The target is succinate dehydrogenase assembly factor 2 from Candidatus Legionella polyplacis.

Target sequence: MINSILSKRYRKIKWRCRRGILELDLIFRKFVNNNISLLSNKQLFFFEILINYDDQVLFDWFMGYKFPSDKNIQNIIETININNFIYK

Starting nanobody binder, numbered sequentially along the chain: QVQLAESGGGLVQPGGSLRLSCSASGGNLNFYLMGWYRQAPGKQRELVASIGYSGSRYTNYADSVKGRFTISRDNVEKRVYLEMNNLKPEDTAVYYCNARVGLREYWGQGTQVTVSS

All structures and binding effects described here are computed predictions, and none has been measured.

If we introduce V101I in the binder's CDR3, should we expect an improvement?

Result: No, expect no meaningful change. Valine rests against target M63, and the larger isoleucine also reaches F62. Binder R104 gains a salt bridge to target E23, while binder L33 loses touch with target N81. The starting design remains the parent sequence, the best so far on which each mutant is built.

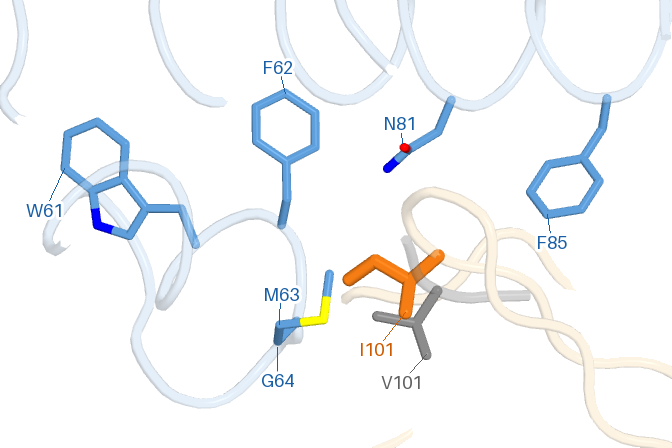
V101I is shown near target F62 and M63, with the old side chain gray, the new one orange and target residues blue. Each close-up shows one of several predicted models, with close polar atoms joined by dashes; the description keeps to bonds found in a majority of the models.

Does N28D in CDR1 leave the target more firmly bound in the model?

Result: No, it is predicted to be held about as firmly. Asparagine only grazes target G64, and the negatively charged aspartate makes no lasting contact, so little seems to be at stake in this pose. The parent sequence stays.

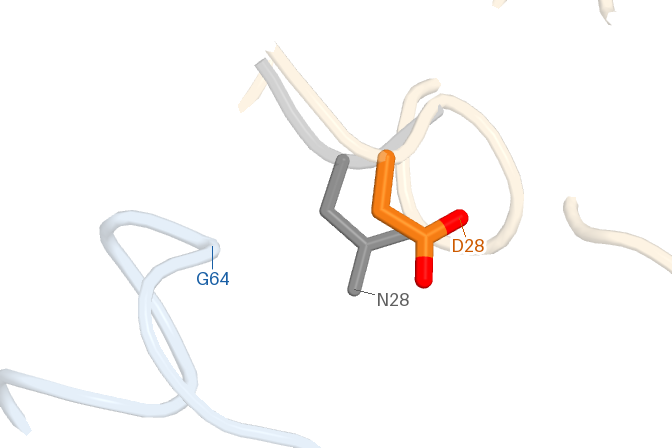
N28D is shown with target G64.

Which way does predicted affinity move with F31V in CDR1?

Result: It stays about level, and the mutation is not kept. Phenylalanine lies against target F67 and P68. The smaller valine keeps F67, loses P68 and makes a backbone hydrogen bond to target N81. New hydrogen bonds from binder N28 and S54 may offset contacts lost by binder L33 and Y53.

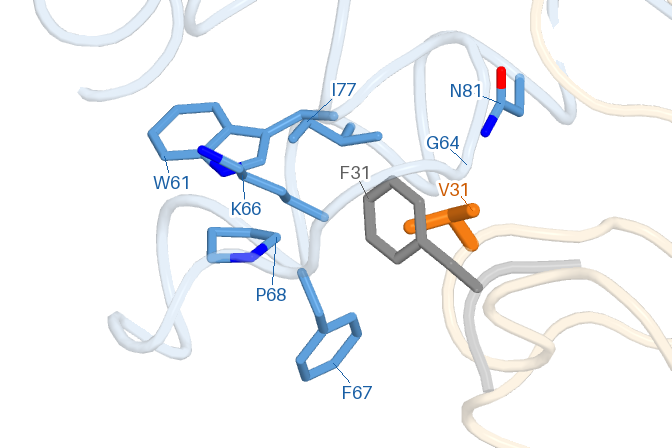
F31V is shown with target F67, P68 and N81.

Should we expect Y53D in CDR2 to improve the binder?

Result: Yes, improvement is expected, and this mutant becomes the parent sequence. Tyrosine leans on target I77 and E78 and hydrogen-bonds to N81. Aspartate gives these up, keeping the backbone hydrogen bond to target E78 and placing a like charge near it. That local chemistry does not explain the gain. The benefit may come from a shift in pose, which brings binder N30 against target G64 and F67, and binder F31 against target E78.

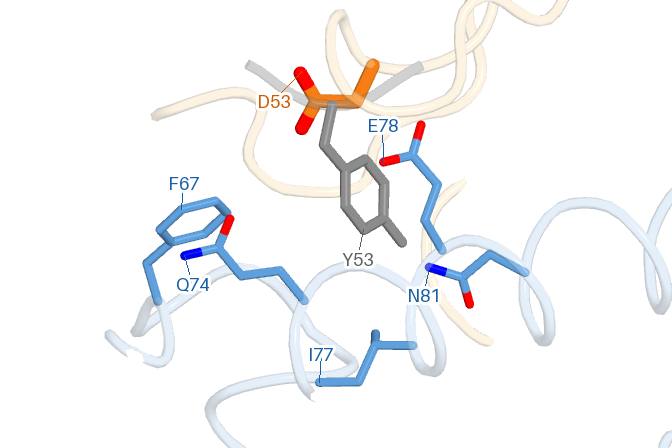
Y53D is shown with target I77, E78 and N81.

Is the target predicted to be held more firmly with L103H in CDR3?

Result: No, far less firmly, so leucine stays. It nestles against target E23, L26 and I27, whereas the mutant cannot be placed reliably. A polar histidine ring probably suits this largely hydrophobic patch poorly.

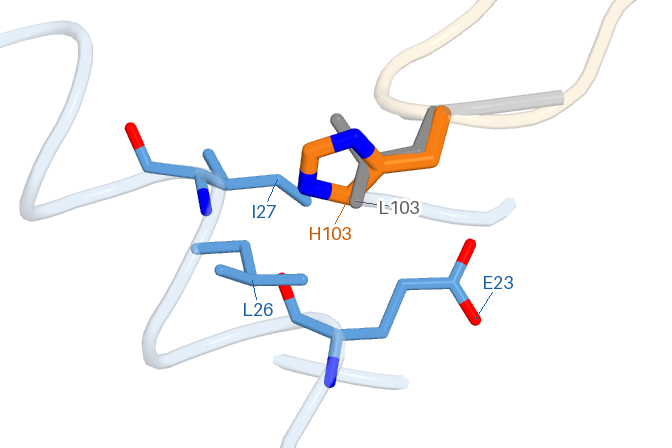
L103H is overlaid on the parent's pose beside target E23, L26 and I27.

In which direction does N30Q in CDR1 take the computed affinity?

Result: Sharply downward, and the mutation is dropped. Asparagine hydrogen-bonds to the backbone of target G64 and sits against G64 and F67. The mutant has no dependable pose. Glutamine offers the same amide one carbon farther out, which suggests that reach matters beside this target loop.

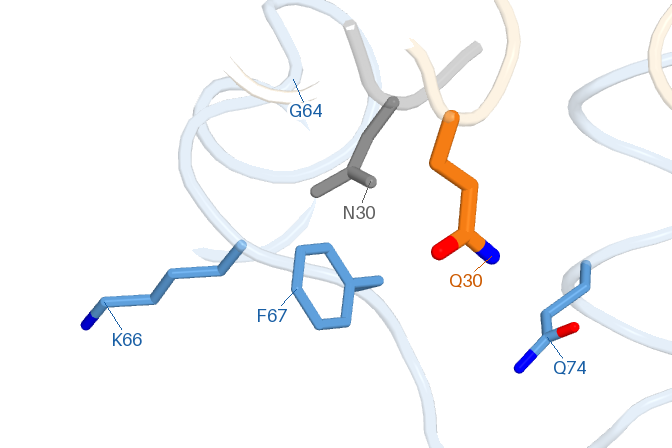
N30Q is shown with target G64, K66 and F67.

If we make R104E in CDR3, should the binder improve?

Result: No, expect a large decline. Arginine forms a salt bridge with target E23, touches M63 and hydrogen-bonds to Y65. Reversing the charge plausibly turns attraction to E23 into repulsion, though the mutant's placement is too uncertain to show this. Arginine is retained.

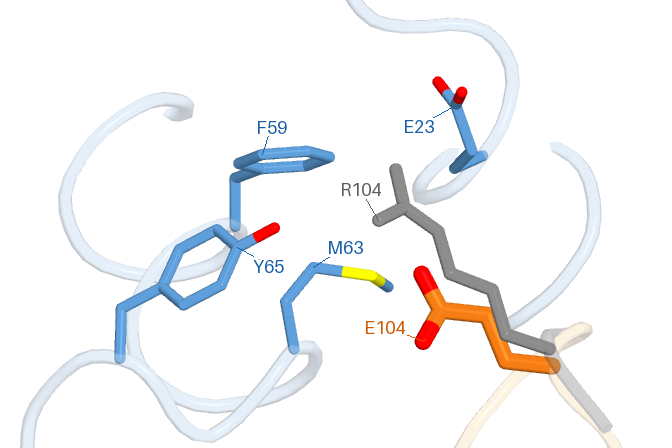
R104E is shown with target E23, M63 and Y65.

Does N28D, now alongside Y53D, tighten the modelled hold on the target?

Result: No, the predicted hold is weaker, and N28 stays. In this parent sequence the CDR1 asparagine hydrogen-bonds to the backbone of target G64, which aspartate merely brushes. Aspartate lacks the amide's hydrogen-bond donor, so a previously neutral mutation probably costs something now that there is a bond to lose.

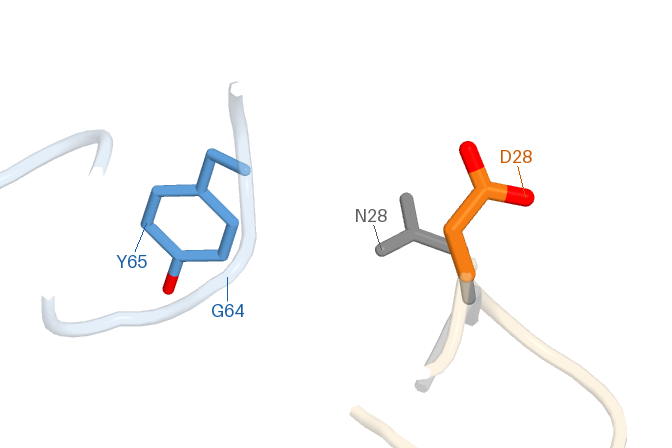
N28D is shown with target G64 and Y65.

Where does predicted affinity go with Y58T in CDR2?

Result: Steeply downward, so the parent sequence is unchanged. Tyrosine rests on target I82, and no convincing arrangement emerges for the mutant. Threonine may be too short to cover that hydrophobic side chain on the target helix.

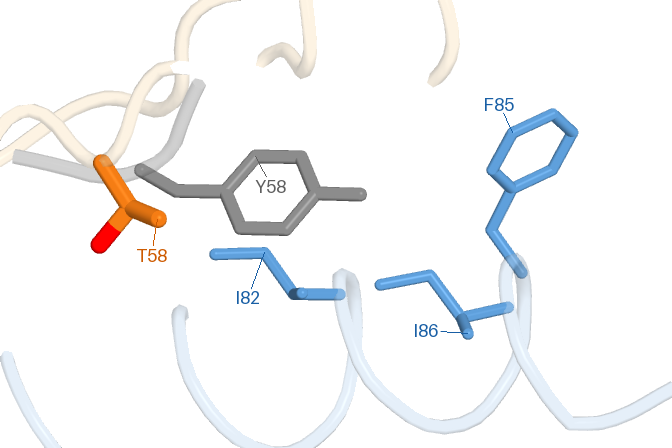
Y58T is shown with target I82, F85 and I86.

Would we expect a better binder from G102N in CDR3?

Result: Yes, a gain is expected, and G102N joins Y53D in the parent sequence. Glycine only skims target I27, F62, M63 and N81. Asparagine fits against I27 and M63 and hydrogen-bonds to N81 and the F62 backbone, apparently filling a gap that has polar partners for its amide. The pose also shifts: binder L29 meets target Y65 and binder Y32 meets target N81, while binder F31 leaves target W61, F67 and P68.

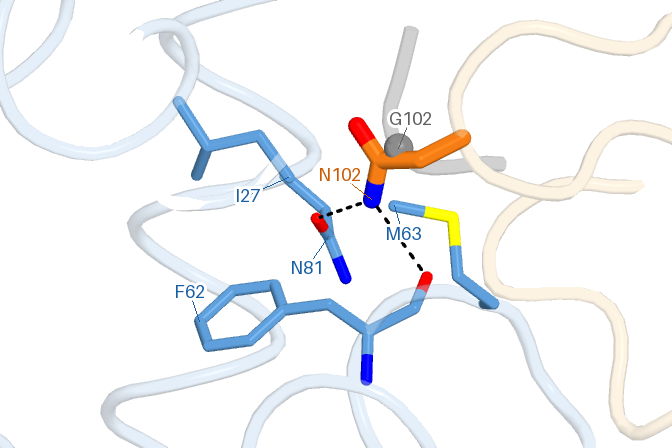
G102N is shown with target I27, F62, M63 and N81.

Is the CDR2 mutant Y58H predicted to bind more firmly than the parent sequence?

Result: No, much less firmly, and it is set aside. Tyrosine now lies along target E78, T79 and I82 and hydrogen-bonds to T79. With histidine, the binder's position is uncertain. Since neither threonine nor this smaller ring substitutes, the site probably needs tyrosine's length and broad surface.

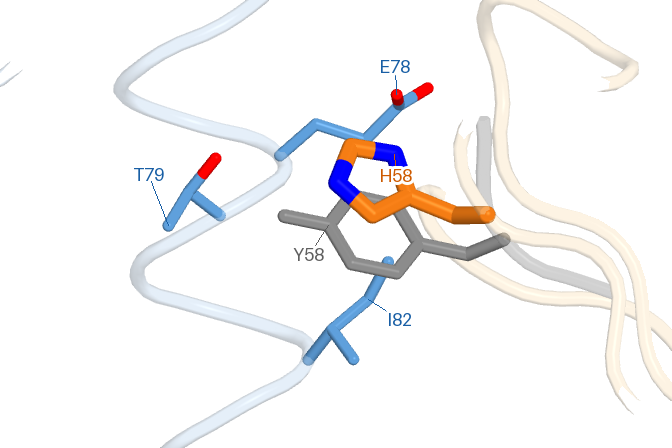
Y58H is shown with target E78, T79 and I82.

Which way does L33Y in CDR1 shift the modelled affinity?

Result: Far downward, so leucine remains. It sits against the hydrophobic target residues I82 and F85. Tyrosine may be too bulky for the space or bury its hydroxyl unfavorably, but there is no trustworthy mutant pose to confirm either idea.

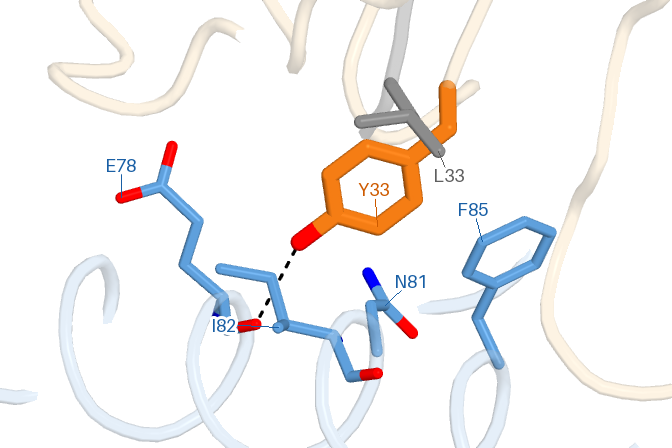
L33Y is shown with target N81, I82 and F85.

If we introduce N30Q with G102N in place, should we expect an improvement?

Result: No, expect another large decline. The CDR1 asparagine still touches target G64 and F67, and now bonds to the G64 backbone through both its side chain and its own backbone. Glutamine again leaves the pose unresolved, consistent with a close fit that cannot absorb extra length. N30 is kept.

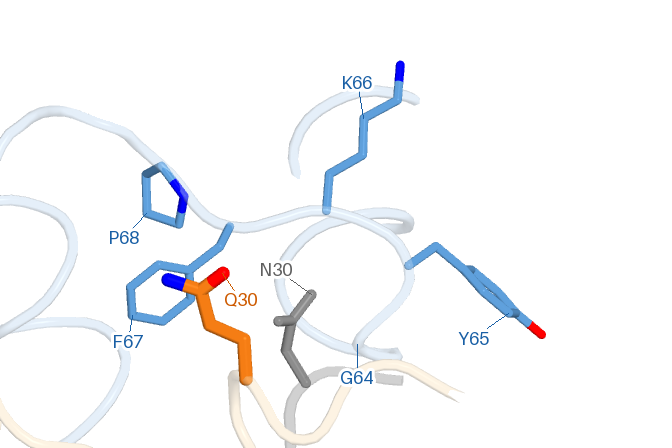
N30Q is overlaid on the parent's pose beside target G64, Y65 and F67.

Does Y32S in CDR1 give a firmer predicted grip on the target?

Result: No, a far weaker one, and tyrosine stays. Its ring spans target N81, I82 and F85. The mutant cannot be positioned with confidence, probably because serine keeps a hydroxyl but none of the ring that covers this helix face.

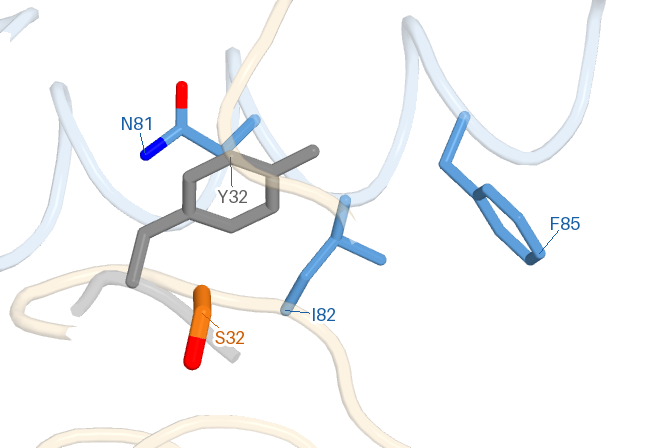
Y32S is shown with target N81, I82 and F85.

How does computed affinity respond to G52E in CDR2?

Result: It falls a long way, and glycine is retained. Glycine makes only glancing contact with target E78 and I82. Glutamate could crowd that spot and add negative charge near target E78 and binder D53, although the mutant yields no reliable structure to check.

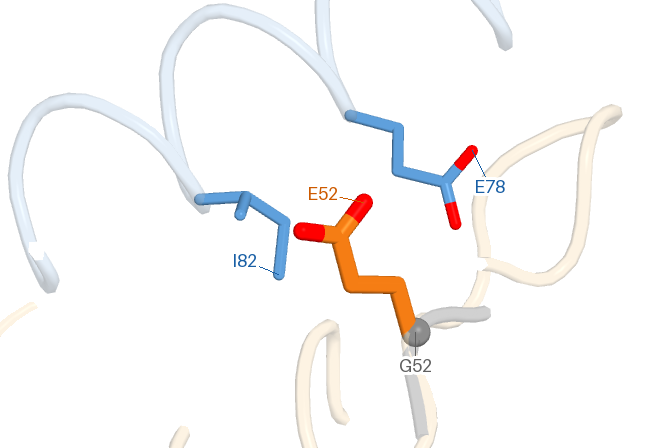
G52E is overlaid on the parent's pose beside target E78 and I82.

Should we expect the binder to benefit from R57G in CDR2?

Result: No, expect a steep decline, so arginine stays. It forms a salt bridge with target E78, lies against N75, and hydrogen-bonds to T79 and the N75 backbone. Glycine has no side chain to do this and may loosen the loop, which could explain why the mutant finds no clear pose.

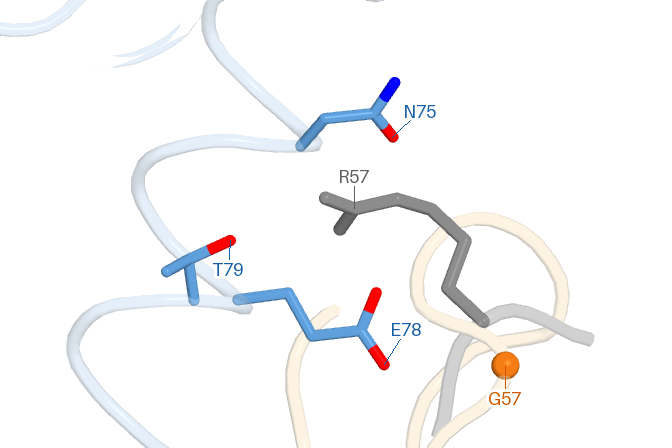
R57G is shown with target N75, E78 and T79.

The best design overall carries Y53D and G102N. It is predicted to be far better than the start, with moderate confidence in its modelled interface.

Final sequence: QVQLAESGGGLVQPGGSLRLSCSASGGNLNFYLMGWYRQAPGKQRELVASIGDSGSRYTNYADSVKGRFTISRDNVEKRVYLEMNNLKPEDTAVYYCNARVNLREYWGQGTQVTVSS

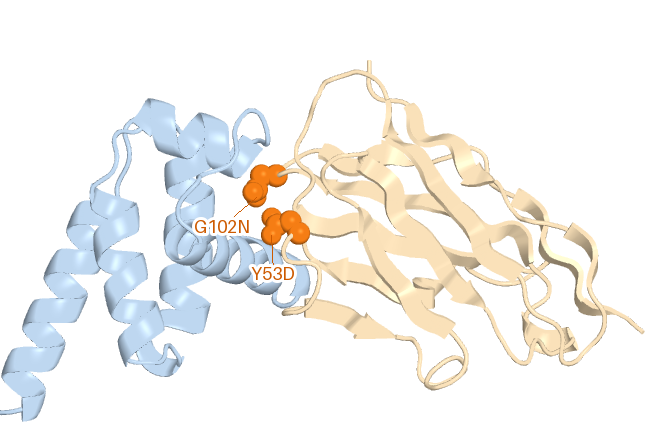
The final complex is shown with the target pale blue, the binder pale orange and the Y53D and G102N side chains as orange spheres.

The predictions favor a binder that covers the target helix from E78 to F85 with tyrosines at binder positions 32 and 58 and leucine at 33. They also favor leucine at 103 near target E23, and arginines at 57 and 104, which can pair with target E78 and E23 respectively. Short amides suit the target's exposed backbone, with asparagine at binder position 30 bonding to target G64 and asparagine at 102 to target F62. Aspartate is preferred to tyrosine at 53, perhaps through its effect on the pose.

The predictions argue against lengthening binder residue 30, shrinking 32 or 58, placing tyrosine at 33 or histidine at 103, and removing either arginine. They also disfavor glutamate at 52, and aspartate at 28 once that position bonds to the target. V101I and F31V make little predicted difference in the starting design, but as N28D shows, such tolerance can change when the pose moves.